# Design review: a minibinder for dTDP-4-dehydrorhamnose 3,5-epimerase

The target was a bacterial dTDP-4-dehydrorhamnose 3,5-epimerase.

Target sequence: MTNESKWAIGGAIKDPKSITAQWNPSNLSLIDGVKVKEVKNVVKNNGFLTEIYRQDWELDNLTVDQIFQVSLLPGGISAWHAHEITTDRIFVNTGLIKVVLYDAREESPTYGQINEFRCGALRPLLIIVPPRVWHGVQNFTNEHAALLNIVDKAYQYDDPDHWRIPLDSPEIPYKFS

Starting binder sequence: SVEIPEPDTAALLAADVPISAIYPFIDPDGRVRVLALNKDRDGEVTIEDDEGEEWEFEDGRFVEL

Modelled complex:
């Protein structure tokens, strides 16, 4: 019997291989360039662990340049936002948030499509939103909620890549309720 | 308790736009389940759960076929 390393002291156990099944419904029509990954809550005796983003998942082959959090009071809405060149990766880390996407890109094969995701710990989703796709979020519950946004291009204070349309604009055929 | 508003699903289905939506729910056994709702450009609606079974939306409710 050989002791392979001092760091692996007595009682150390290497975790077994983890296998994650990914749900992939046949009827979901994603906006072109939108990607959804169901990430896994790994339950433990002291809580759970969720891997939110890994470079080796190769979801978009883009960098991580900034991570920020959006906190929403009950009923809070932040809409409508888009970026000319920045990719968003949205993960709801607290409570429940409705994430809504709208494709106004006239040359897109999914022009006019709406995607709506109800996100939170029930089904942890990482939602990748490509540039020029409109997005809005709502805390539709009576509890505090928060999301993380993992962007490939950090906010540029001198020339922000941020575009807005008013919440109630008729140009987006979705109304938050 | 937390009241999760029933989605305004009847209004979404009546809207003249294509929509895809994901709705998590808890079944009677306490398991977390998911419905995927799709309305295509022709207004045709399909609802599929995370086990591949088809559902429909009737009288304000999701009903398994």
């Amino acid at each position: 019997m050989t002791n392979e390393s001092k760091w692996a002291i007595g009682g150390a156990i290497k975790d077994p291989k983890s296998i994650t099944a990914q749900w992939n419904p046949s009827n979901l029509s994603l906006i072109d360039g939108v990607k959804v990954k169901e990430v896994k809550n790994v339950v433990k005796n002291n809580g759970f662990l969720t891997e939110i983003y890994r470079q080796d998942w190769e979801l978009d082959n883009l960098t991580v340049d900034q991570i920020f959090q959006v906190s929403l009071l009950p009923g809070g809405i932040s809409a409508w936002h888009a970026h000319e060149i920045t990719t968003d990766r949205i993960f709801v880390n607290t409570g429940l948030i409705k994430v809504v996407l709208y494709d106004a890109r006239e040359e897109s094969p999914t022009y006019g499509q709406i995607n709506e995701f109800r996100c939170g710990a029930l089904r942890p989703l990482l939602i990748i939103v490509p540039p020029r796709v409109w997005h809005g979020v709502q805390n539709f519950t009576n509890e505090h909620a928060a999301l993380l946004n993992i962007v490939d291009k950090a906010y540029q204070y001198d020339d922000p890549d941020h575009w807005r349309i008013p919440l109630d604009s008729p140009e987006i055929p979705y109304k938050f309720s | 308790s937390v009241e999760i508003p029933e989605p305004d699903t009847a209004a979404l289905l009546a809207a003249d736009v294509p929509i895809s939506a994901i709705y998590p729910f808890i079944d009677p056994d306490g398991r977390v389940r998911v419905l995927a709702l799709n309305k295509d450009r022709d207004g045709e609606v399909t609802i599929e759960d995370d086990e591949g079974e088809e559902w429909e939306f009737e009288d304000g409710r999701f009903v398994e076929l």

All structures and binding effects described here were computed predictions, not measurements.

## 1. V2→L, A15→L and I22→L

Binder loop residues V2 and A15 had no lasting target contact. I22, on strand 2, lay against target L28 and F117 and paired its backbone with target E116 and R118. When introduced together, the three leucines were predicted to improve binding, and this mutant became the parent sequence.

L15 reached target Y174, while L2 stayed free. L22 kept the same hydrophobic partners but lost the backbone bond to R118. Added packing on Y174 may have helped, though no change was tested alone.

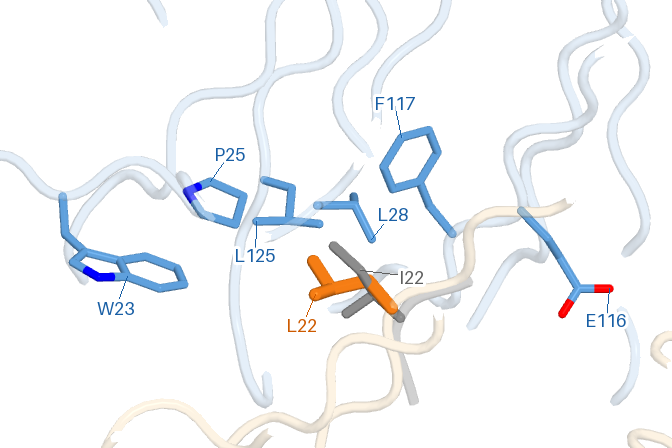
I22→L beside target L28 and F117, with the old side chain gray, the new one orange and target residues blue. In every panel, a dashed line is a polar contact in that particular model; some don't hold up in repeat predictions, and the text doesn't count them.

## 2. E6→D

Binder loop residue E6 formed a salt bridge with target R118. The prediction for E6→D was a far better binder, and the change was carried forward.

D6 kept the bridge with a side chain one methylene shorter. Binder L22 regained its backbone bond to R118, and binder Y23 gained packing and a hydrogen bond with target E116. The shorter bridge may have let strand 2 seat more closely.

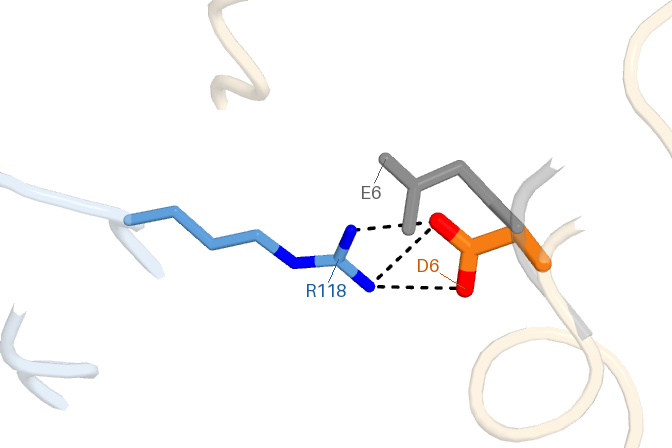
E6→D with target R118.

## 3. S20→L, E48→Q and D50→M

S20, on binder strand 2, touched target L28 and S29 and hydrogen-bonded to the S29 backbone. E48, on strand 4, hydrogen-bonded to target N27, and loop residue D50 touched target W23 and formed a salt bridge with R123. Grafting the three changes onto the parent sequence loosened its predicted grip, so they were dropped.

L20 kept its backbone pairing and reached target L30 and N115, but lost the bond to S29. Q48 made no stable contact, and M50 only grazed R123. The lost polar interactions probably outweighed the extra packing.

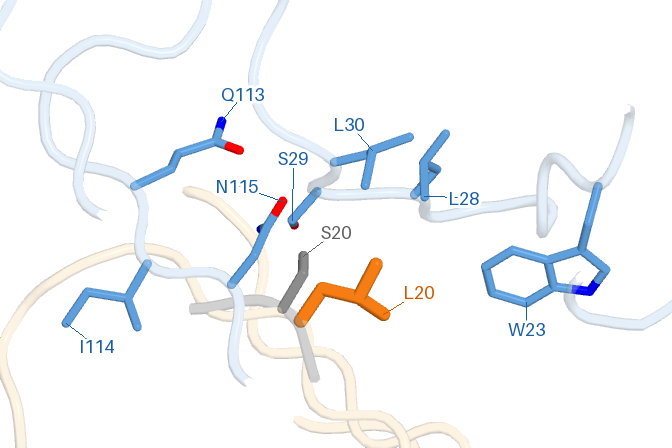
S20→L among target L28, S29, L30 and N115.

## 4. A21→E and L22→I

On binder strand 2, A21 rested against target E116, and L22 against target L28 and F117. With A21→E and L22→I, predicted binding went down sharply, and the parent sequence stood.

E21 formed a salt bridge with target R118 but sat near the like charge of E116, which lost its contacts with binder Y23. I22 still packed well and also touched target R123. Repulsion was a plausible cause, although its effect was not separated from the return to isoleucine.

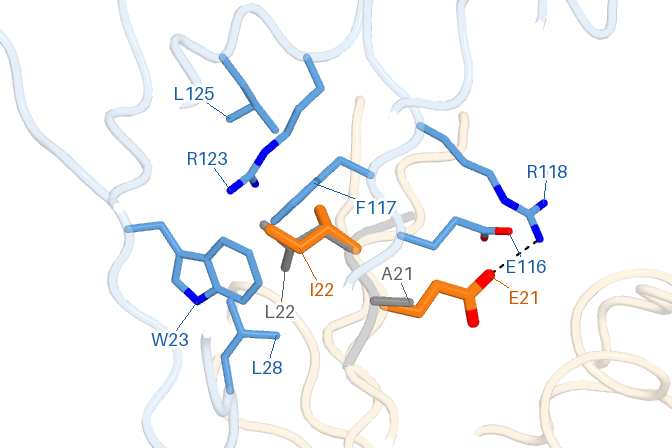
A21→E and L22→I with target L28, E116, F117 and R118.

## 5. I26→M, N38→F and E48→H

Binder I26, on strand 2, lay against target L122. N38, on strand 3, hydrogen-bonded to the backbone of target N27 and S29, and E48 also bonded to N27. When introduced into this binder, the changes greatly impaired modelled binding and were discarded.

M26 scarcely reached L122, F38 leaned on S29 without the hydrogen bonds, and H48 had no steady partner. This target loop seemed to reward hydrogen bonding more than aromatic bulk, though weaker packing at L122 could also have contributed.

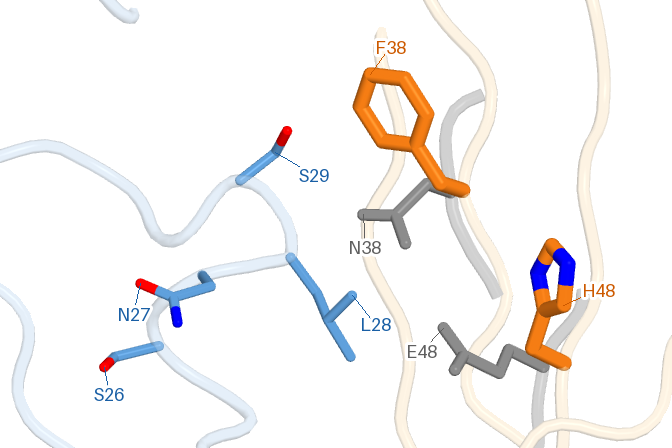
N38→F and E48→H beside target S26, N27, L28 and S29.

## 6. L12→R

L12, in the binder's helix, sat against target Y174. The prediction marked L12→R as probably a much worse binder, and it was not kept.

R12 still touched Y174, hydrogen-bonded to it and formed a salt bridge with target E116. However, it also approached the positive charge of target K98, and binder Y23 lost its packing on E116. Repulsion and disturbed neighbouring contacts apparently cost more than the new bonds returned.

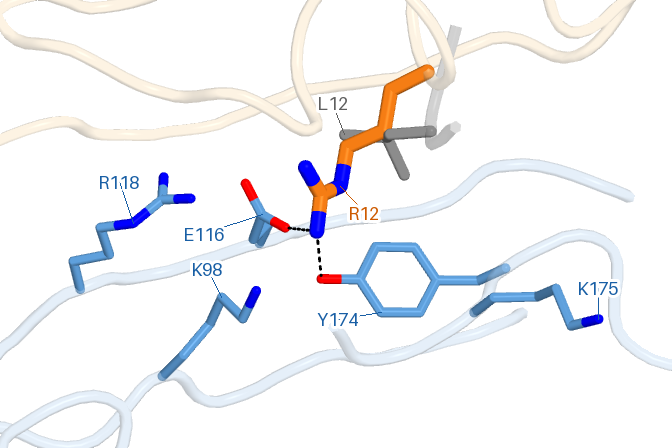
L12→R with target K98, E116 and Y174.

## 7. V32→Y and R33→Y

On binder strand 3, V32 contacted target L122 and R123, while R33 only brushed R123. Grafting both tyrosines onto the parent sequence greatly loosened its computed grip, and neither was retained.

Y32 kept the same partners, Y33 had no lasting contact, and binder L15 lost its packing on target P173. These small differences did not explain so large a loss.

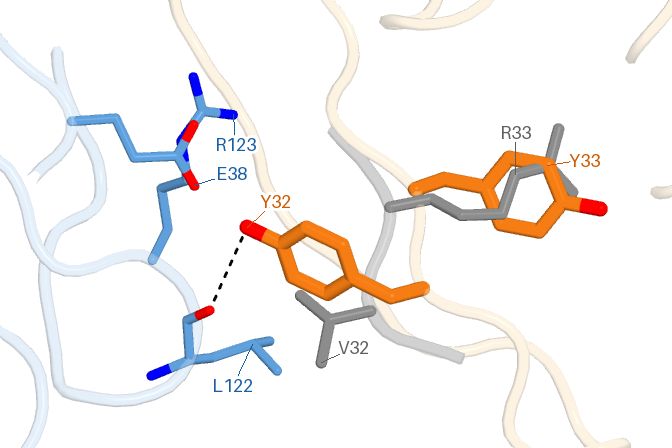
V32→Y and R33→Y near target L122 and R123.

## 8. Y23→D and R41→Y

Binder Y23, on strand 2, lay across target E116 and R118 and hydrogen-bonded to E116. Binder loop residue R41 bonded to the backbone of target Y111. With both replaced, expected binding fell steeply, and the mutant was set aside.

The mutant could not be placed reliably on the target, so its contacts were unknown. Swapping an aromatic ring for a negative charge near E116 may have hurt, as may losing the R41 bond.

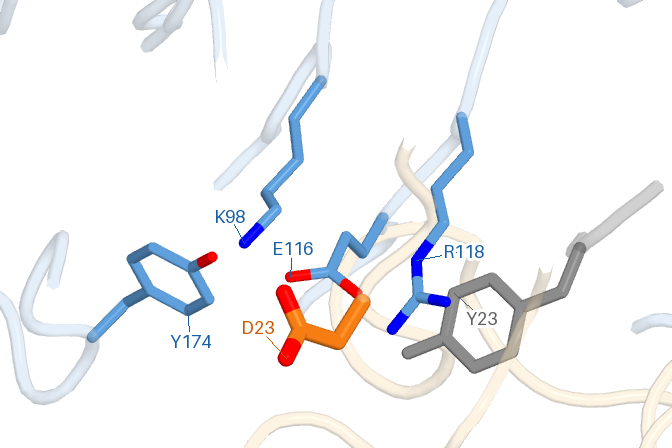
Y23→D, laid onto the parent sequence's pose, with target E116 and R118.

## 9. T9→V and V34→T

T9, in the binder's helix, just grazed target R118, and V34, on strand 3, rested on target W23 and R123. When introduced together, the changes improved predicted binding, and this mutant became the parent sequence.

V9 remained marginal, whereas T34 traded packing for a hydrogen bond to R123. Binder P18 gained contact with target G112, the A36 backbone bonded to target N27, and N38 switched from the backbone of target S29 to its side chain. The new polar contacts may explain the gain, but neither change was isolated.

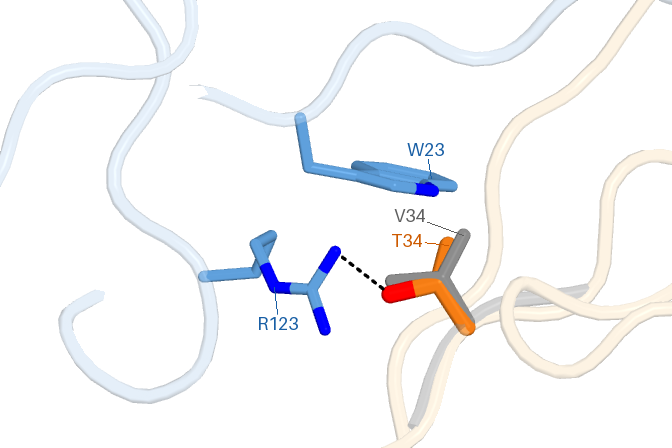
V34→T with target W23 and R123.

## 10. L22→G and E48→R

Binder L22 nestled against target L28 and F117, and binder E48 now rested on target N27. The computed verdict on L22→G with E48→R was a far worse binder, leaving the parent sequence in place.

G22 lost the hydrophobic packing and the backbone bond to target R118, and R48 found no stable partner. Glycine probably left a cavity and made the strand more flexible, although the charge reversal may have shared the blame.

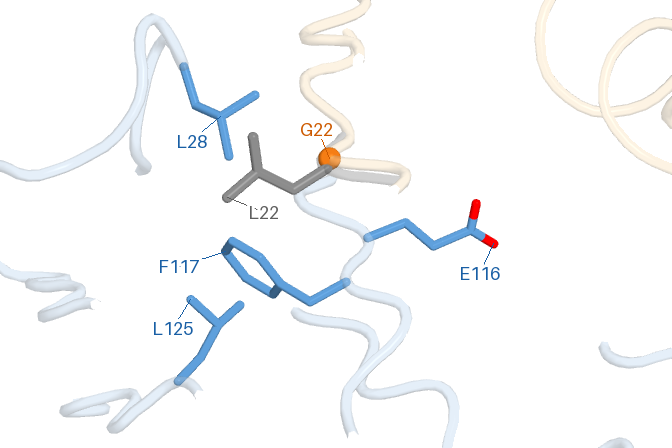
L22→G with target L28, E116, F117 and L125.

## 11. A36→L

A36, on binder strand 3, hydrogen-bonded through its backbone to target N27. Grafting A36→L onto the parent sequence left its predicted grip about the same, and the change was not adopted.

L36 touched target L28 instead of bonding to N27. Binder L15 and L22 gained packing on target P173 and L125, respectively, while binder E48 left N27. Gains and losses appeared to cancel.

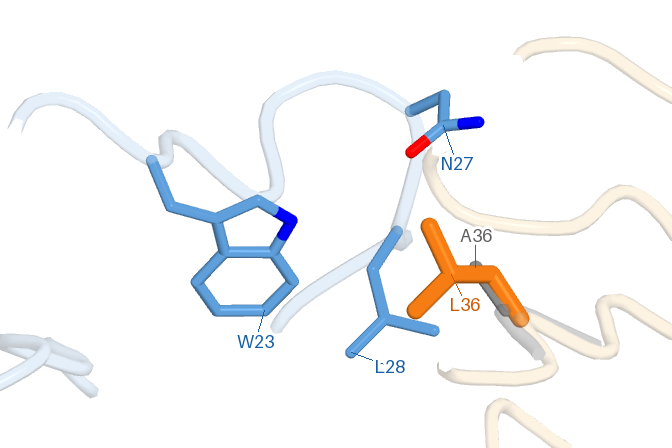
A36→L beside target W23, N27 and L28.

## 12. D6→P

Binder D6 held the salt bridge to target R118. With D6→P, modelled binding went far down, so aspartate stayed.

P6 hardly met R118, and binder Y23 lost its packing on target E116. Binder L2 reached target T141 and E143, and binder I4 reached target L96, without compensating. The missing charge was the likely cause, perhaps aggravated by proline's constraint on the loop.

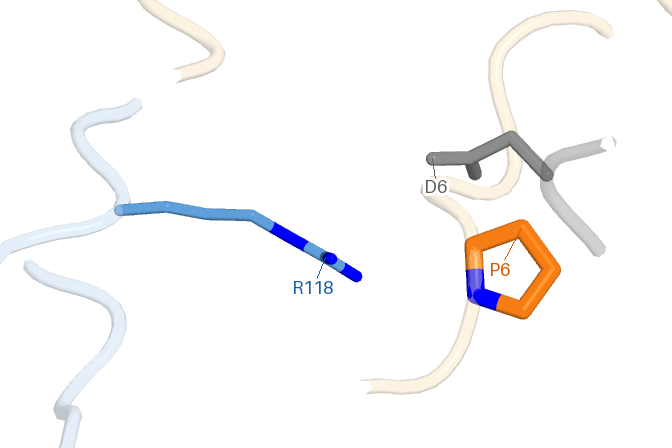
D6→P with target R118.

## 13. Y23→F

Binder Y23 lay against target E116 and R118 and hydrogen-bonded to E116. When introduced alone, Y23→F was predicted to impair binding severely, and it was rejected.

F23 still touched R118 but lost both the bond and the packing with E116. Because only a hydroxyl had been removed, this pointed to that hydrogen bond as an important anchor, consistent with mutant 8.

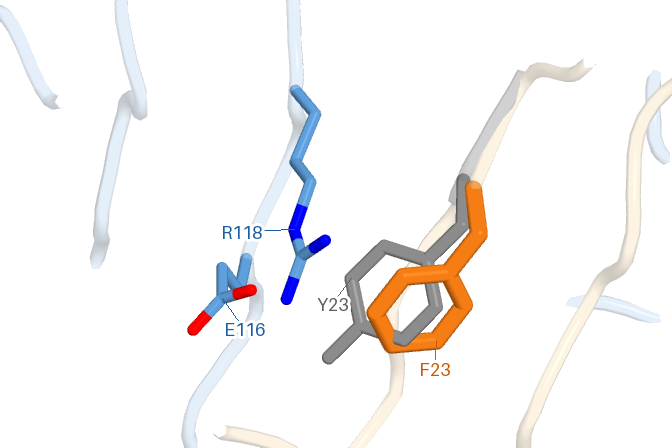
Y23→F with target E116 and R118.

## 14. L12→R, I26→W and R33→Y

Binder L12 contacted target Y174, I26 contacted target L122, and R33 skimmed target R123. The prediction for this combination was a much worse binder, and it went no further.

R12 again bridged to target E116 and bonded to Y174, adding a bond to target S177, but remained near target K98. W26 and Y33 kept their predecessors' contacts. Since L12→R alone had been very harmful, it could have accounted for the loss.

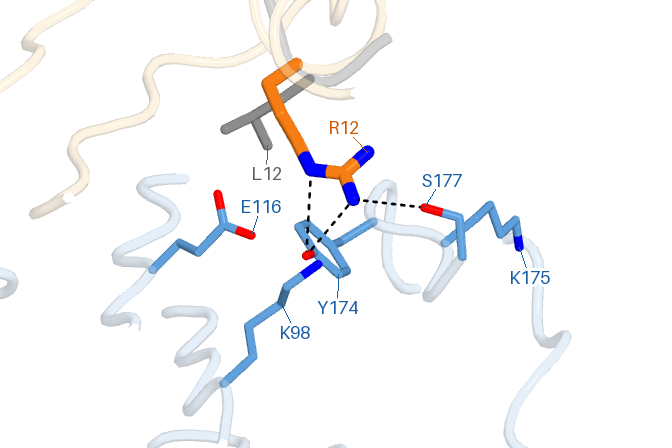
L12→R with target K98, E116, Y174 and S177.

## 15. P18→T, I26→Y and T34→Y

Binder loop residue P18 touched target G112 and Q113 and paired its backbone with I114. Binder I26 touched target L122, and T34 bonded to target R123. Grafting these changes onto the parent sequence greatly weakened its predicted grip, and they were dropped.

T18 lost G112, Y26 stayed on L122, and Y34 lay against R123 and bonded to its backbone. Binder contacts with target N27 and Y111 were rearranged or lost. The larger rings may have shifted the sheet, but no single change could be blamed.

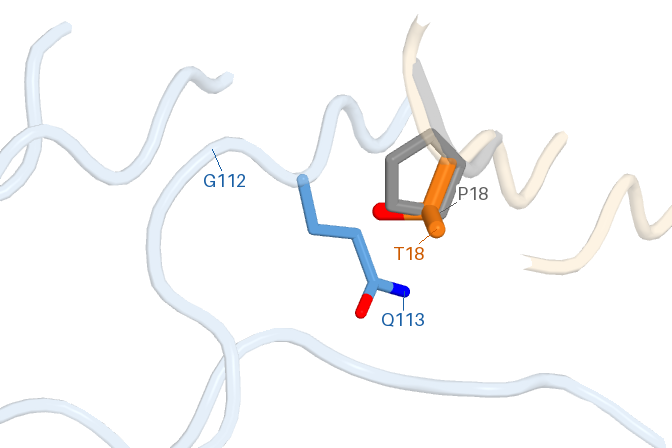
P18→T beside target G112 and Q113.

## The final design and what the target favored

Mutant 9 was the best overall and was predicted to bind far better than the start. It carried V2→L, E6→D, T9→V, A15→L, I22→L and V34→T.

Final binder sequence: SLEIPDPDVAALLALDVPISALYPFIDPDGRVRTLALNKDRDGEVTIEDDEGEEWEFEDGRFVEL

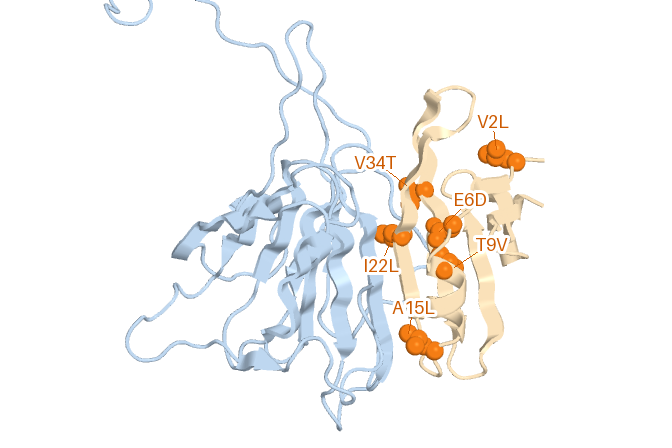
The final complex, with the target pale blue, the binder pale orange and side chains that differ from the start as orange spheres.

The predictions favored an interface built on backbone pairing of binder P18, S20 and L22 with target I114, E116 and R118. Single changes gave the clearest side-chain preferences: aspartate at binder position 6 for target R118, tyrosine at 23 for target E116, and leucine rather than arginine at 12 for target Y174.

Combined changes suggested, less firmly, an aliphatic side chain at binder position 22 for target L28 and F117, and branched hydrophobic residues at 26 and 32 for target L122. They also favored polar binder residues at 20, 38 and 48 along the target's N27–S29 loop, with binder T34 and D50 facing target R123.

The predictions argued against a positive charge near target K98 or a negative one near E116, even when it brought a new salt bridge. Mutants with glycine at binder position 22 or added aromatic bulk on strand 3 also fared poorly, and extra packing bought at the cost of hydrogen bonds to the N27–S29 loop brought no predicted gain.